Researcher: The target is a PpiC domain-containing protein from Flavobacterium: MFKYLLLAVSFFYFTVVSSQNLQQINSIEEAENFIKLNPKAAITTLEISTDSLDYYKNRFLENDLINEDKIVKTESIVSMRVSYIYLDGSKLTINDINKQREQIIKLYKKGKSFGDLASIYTMDSNSNKGDLGWFNEGVMHKTFEDAVKGHKKNDLFEVDIPENKWYYVVLKTYNDLPKSILYILSVNK

The starting minibinder is: MDSKKDFKVEDSDGNELESSLDLPLSDDFDAPPIIITFRFSNGDEKTFKLTKKDGEVVVEEIN

Modeller: All structures and effects here come from comparing computed predictions, not from measurements.

Researcher: What does lysine in place of binder Arg39 do? The arginine forms a salt bridge with target Glu32 and pairs backbones with target Ile43.

Modeller: It is predicted to be harmless. Both interactions survive, so either positive side chain seems to serve. The parent keeps arginine.

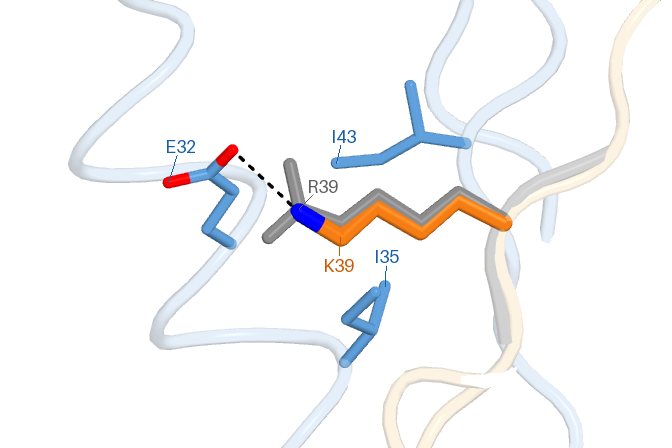
Lysine (orange) in place of Arg39 (gray), with target Glu32, Ile35 and Ile43 (blue). Each close-up shows one of several predicted models, with close polar atoms joined by dashes; only those that persist from model to model count as bonds in the text.

Researcher: And alanine in place of Glu18, which makes backbone hydrogen bonds with target Asn67 and Asn188?

Modeller: That is expected to hurt. Those bonds vanish and binder Leu17 leaves target Ala42, suggesting that the strand shifts.

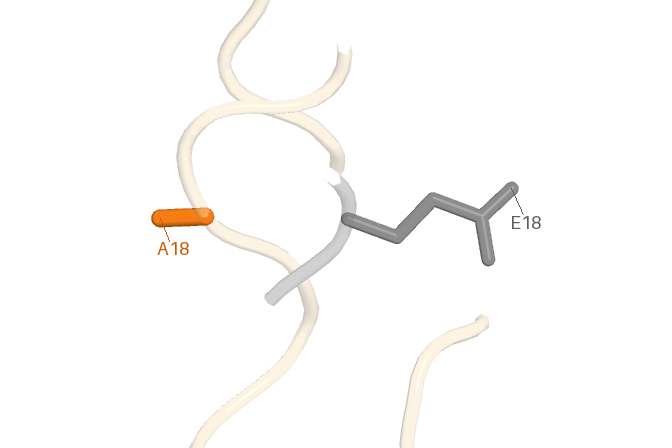
Alanine in place of Glu18, with the parent overlaid on the new pose.

Researcher: What about glycine in place of Ser20 with phenylalanine in place of Leu21? Serine makes a backbone hydrogen bond with target Arg59; leucine rests on target Phe60.

Modeller: The pair is predicted to weaken binding. Phenylalanine still meets Phe60, but binder positions 18 and 20 lose their bonds. Glycine may loosen the strand, though neither substitution is isolated.

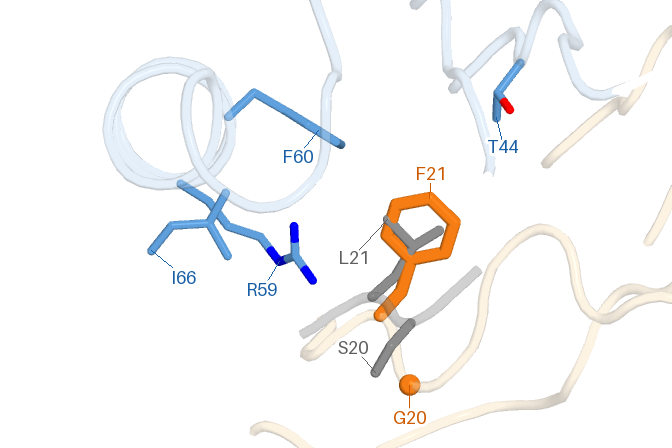
Glycine and phenylalanine in place of Ser20 and Leu21, with target Arg59 and Phe60.

Researcher: Binder Leu17 lies against target Ala42. What if isoleucine takes its place?

Modeller: Predicted binding hardly changes. Isoleucine also reaches target Ala41, but is probably too similar to matter. Leucine stays.

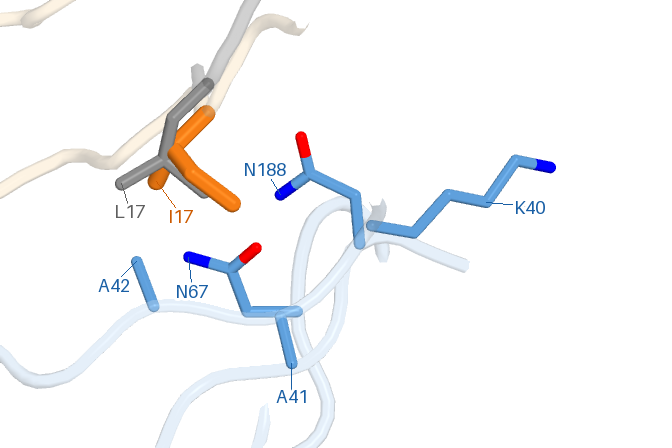
Isoleucine in place of Leu17, with target Ala41 and Ala42.

Researcher: And valine in place of Ile34, which touches target Ile48 from the binder's third strand?

Modeller: This is predicted to strengthen binding, and the variant becomes the parent. The smaller valine touches the same residue, so the contacts don't explain the gain.

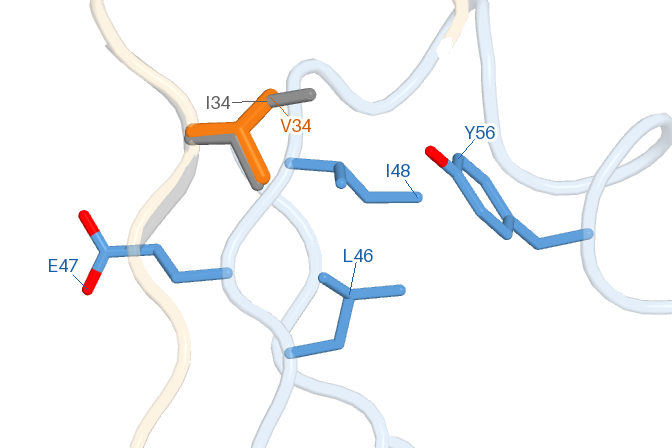
Valine in place of Ile34, with target Leu46, Ile48 and Tyr56.

Researcher: How about proline in place of Lys4, which has no lasting target contact, plus tyrosine in place of Arg39, the partner of target Glu32 and Ile43?

Modeller: Together they are computed to be highly unfavorable. No reliable bound arrangement emerges. Proline might disrupt the binder's first strand, but either substitution could be responsible.

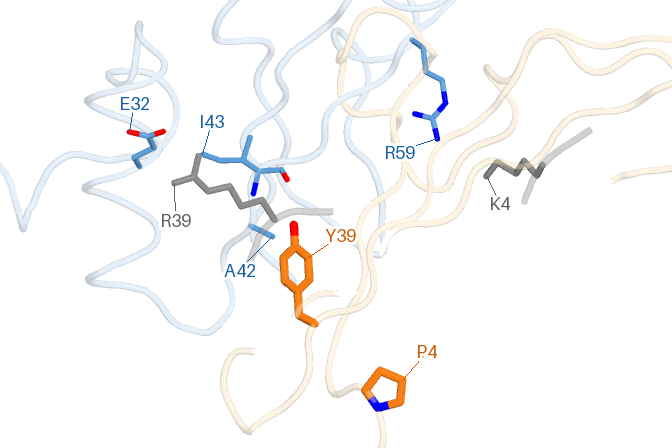
Proline and tyrosine in place of Lys4 and Arg39, overlaid on the parent's pose, with target Glu32, Ile43 and Arg59.

Researcher: What does arginine do in place of Leu17, against target Ala42?

Modeller: It is predicted to diminish binding. Arginine keeps Ala42, reaches target Ser186 and hydrogen-bonds to target Asn67 and Asn188, while binder Glu18 loses its Asn188 bond. Partly burying a charge may cost more than the new bonds repay.

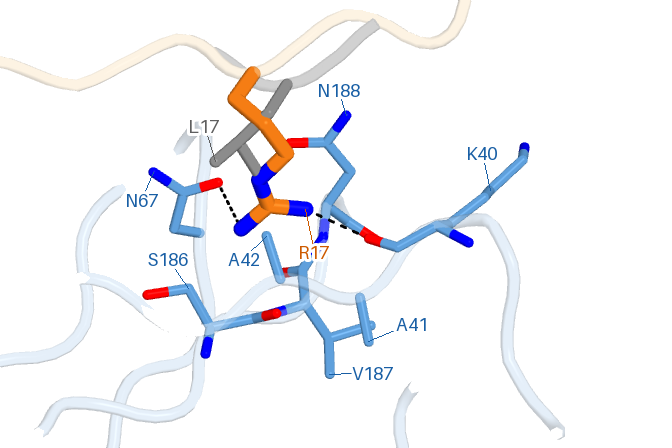
Arginine in place of Leu17, with target Ala42, Asn67, Ser186 and Asn188.

Researcher: And arginine in place of Asn15 with valine in place of Phe40? Asparagine has no consistent target partner, and phenylalanine only grazes target Ile35.

Modeller: The combination is expected to hurt. Arginine just brushes target Pro39, and valine skims target Ile35, Ala41 and Ala42. These faint contacts offer no clear explanation.

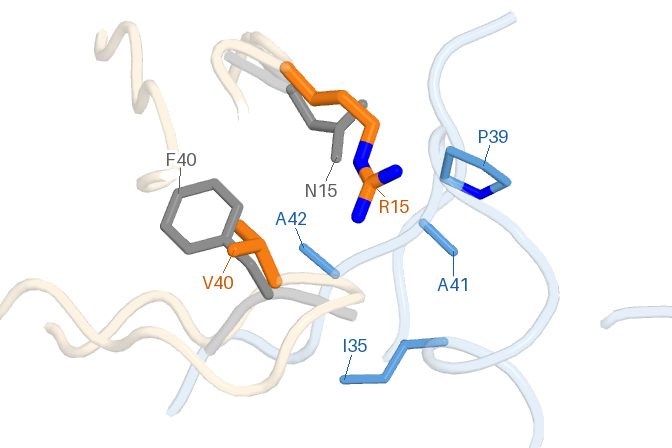
Arginine and valine in place of Asn15 and Phe40, with target Ile35, Pro39, Ala41 and Ala42.

Researcher: What about glutamate in place of Leu17, on target Ala42?

Modeller: That is predicted to be harmful. The contact remains, but with both charges faring poorly, this spot probably prefers a nonpolar side chain.

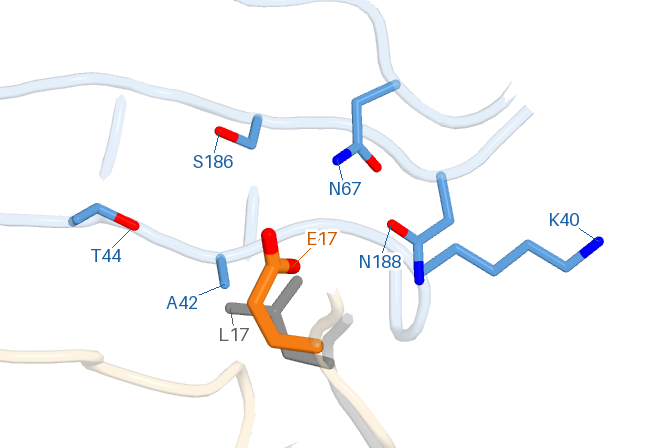
Glutamate in place of Leu17, with target Lys40 and Ala42.

Researcher: And tyrosine in place of Leu17 with phenylalanine in place of Ser41? The originals touch target Ala42 and Ile35, respectively.

Modeller: They are predicted to weaken binding sharply. Phenylalanine meets target Pro39, but tyrosine finds no stable contact and binder Glu18 loses its backbone bonds. The second strand may be displaced, though this variant cannot separate the substitutions.

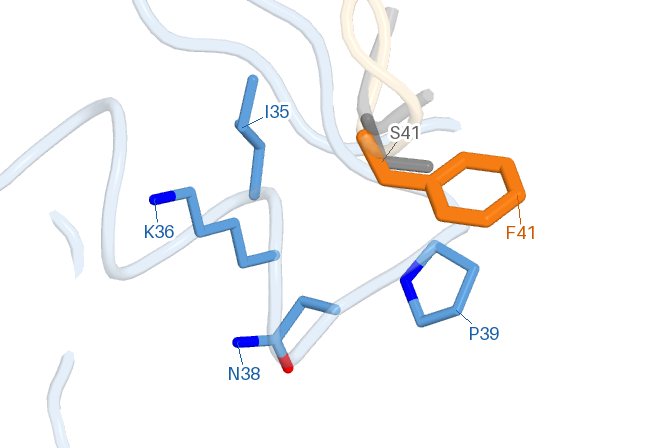
Phenylalanine in place of Ser41, with target Ile35 and Pro39.

Researcher: How does serine fare in place of Leu17, beside target Ala42?

Modeller: It is expected to hurt badly. Although binder Glu16 gains a backbone bond with target Asn188, serine scarcely reaches Ala42. It is probably too small and polar to cover this patch.

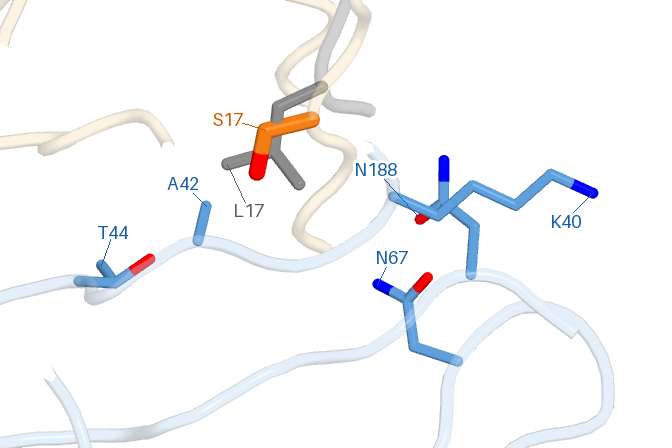
Serine in place of Leu17, with target Ala42 and Asn188.

Researcher: And phenylalanine in place of Leu17, at that same Ala42 contact?

Modeller: This substitution is predicted to boost binding and is carried forward. The ring lies across target Lys40, Ala41, Ala42, Ser186 and Asn188, plausibly covering more surface without burying a polar group of its own.

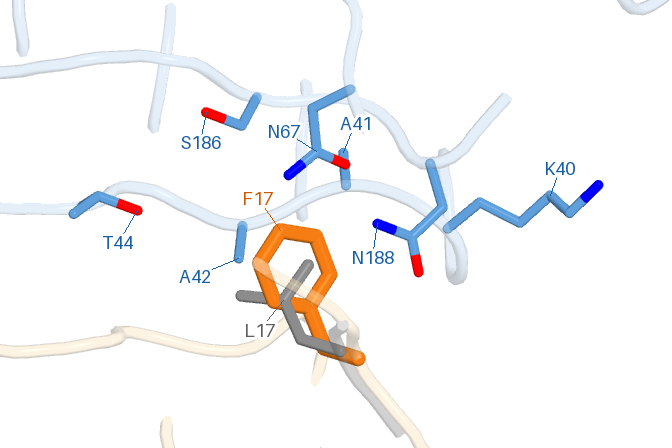
Phenylalanine in place of Leu17, with target Lys40, Ala41, Ala42, Ser186 and Asn188.

Researcher: What about lysine in place of Ser20, which now only brushes target Phe60 and Ile66?

Modeller: The computed effect is neutral, so serine stays. Lysine lies along target Glu62, Asn63 and Ile66, with a backbone bond to Asn63. Binder Phe17 loses target Ala41, however, so gains and losses may cancel.

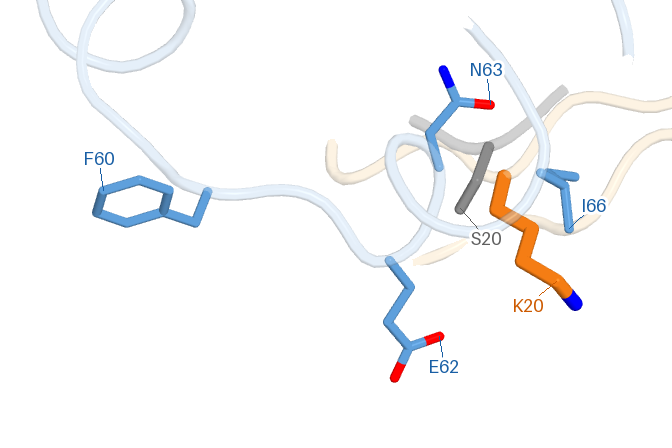
Lysine in place of Ser20, with target Glu62, Asn63 and Ile66.

Researcher: And leucine in place of Phe17, which covers the patch around target Ala42, plus leucine in place of Ala31, which grazes target Trp134?

Modeller: That is predicted to diminish binding greatly. Binder Leu17 retains only Ala42, and Leu31 finds no steady partner. Losing the ring likely contributes, given the earlier comparison, but the substitution at 31 is not isolated.

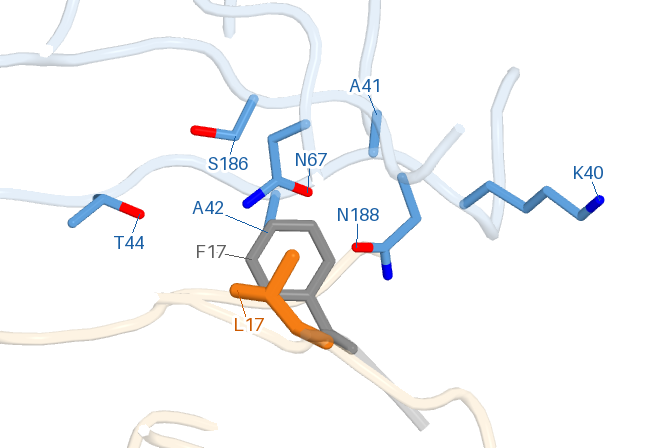
Leucine in place of Phe17, with target Ala42, Ser186 and Asn188.

Researcher: What does lysine do in place of Ala31, at the edge of target Trp134?

Modeller: It is predicted to make little difference and isn't kept. A salt bridge forms with target Asp51, perhaps offset by binder Asp30 losing its backbone bond with target Arg81.

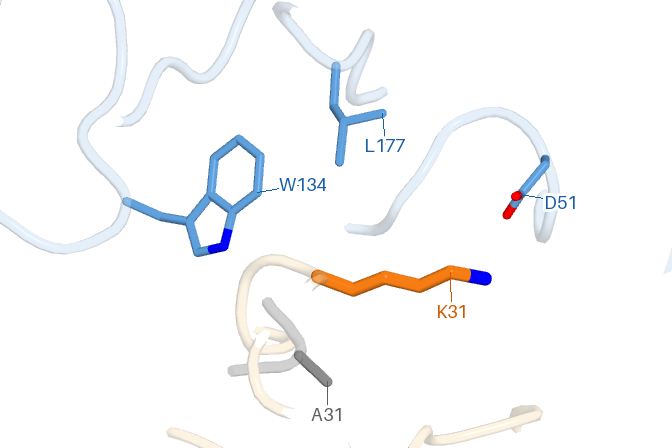
Lysine in place of Ala31, with target Asp51 and Trp134.

Researcher: How about lysine in place of Pro24 with leucine in place of Arg39? Proline rests on target Tyr55; arginine engages target Glu32, Ile35 and Ile43.

Modeller: The pair is computed to be favorable, and both enter the parent. Lysine lies against target Tyr55 and Tyr56, with a backbone bond to the latter. Leucine gives up the salt bridge but contacts both target isoleucines and keeps the backbone pairing. Better packing at either site could explain the gain.

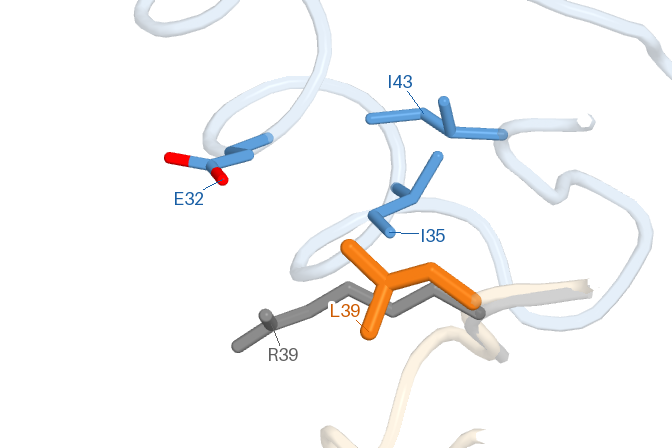
Leucine in place of Arg39, with target Glu32, Ile35 and Ile43.

Researcher: And tyrosine in place of Val34, against target Ile48?

Modeller: It is predicted to weaken binding. Tyrosine keeps Ile48, reaches target Tyr56 and hydrogen-bonds to target Ser52. Since valine also outperforms isoleucine, a compact side chain may simply fit better.

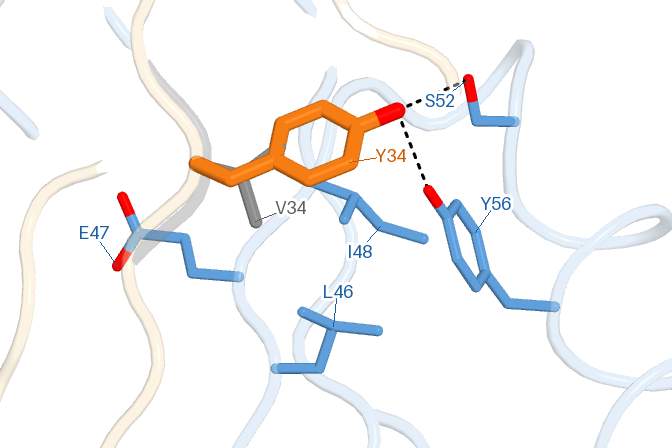
Tyrosine in place of Val34, with target Ile48, Ser52 and Tyr56.

Researcher: What about tyrosine in place of Phe17, which covers target Ala41, Ala42, Ser186 and Asn188?

Modeller: That is predicted to be very harmful. Tyrosine holds no steady contact, and binder Glu18 loses its backbone bonds. The site apparently cannot accommodate the added hydroxyl.

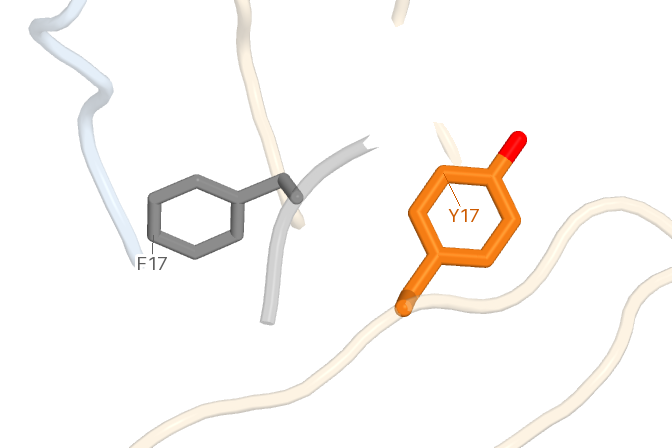
Tyrosine in place of Phe17, with the parent overlaid on the new pose.

Researcher: Which design comes out best?

Modeller: The one carrying Phe17, Lys24, Val34 and Leu39. Its interface is confidently modelled, and its predicted binding is far better than at the start: MDSKKDFKVEDSDGNEFESSLDLKLSDDFDAPPVIITFLFSNGDEKTFKLTKKDGEVVVEEIN

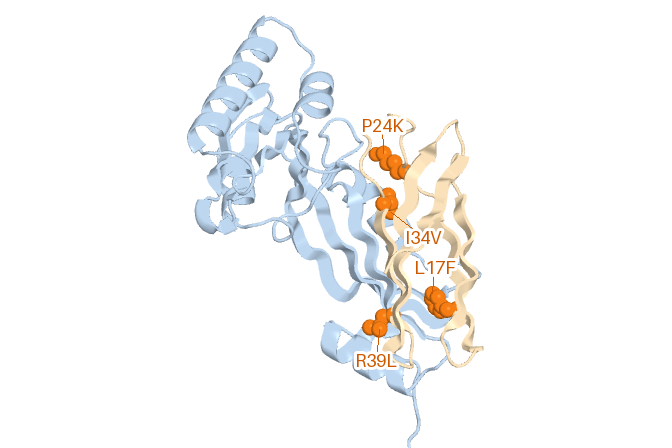
The final complex, with the target pale blue, the binder pale orange and the substituted side chains as orange spheres.

Researcher: So what does this target want from a binder?

Modeller: The predictions favor a strand whose positions 35, 37 and 39 pair backbones with target Glu47, Thr45 and Ile43. Alongside, nonpolar binder Leu21, Ile36 and Phe38 cover target Phe60, Leu46 and Thr44, while binder Asp30 and Pro32 meet the region around target Trp134.

At binder position 17 they favor phenylalanine over leucine or isoleucine, and disfavor charges, serine and tyrosine. Position 34 does best with compact valine. Lys24 and Leu39 are supported as a pair, so the salt bridge to target Glu32 looks dispensable. The predictions also favor keeping binder Glu18 and its backbone bonds, and argue against adding bulk or charge merely to gain polar contacts.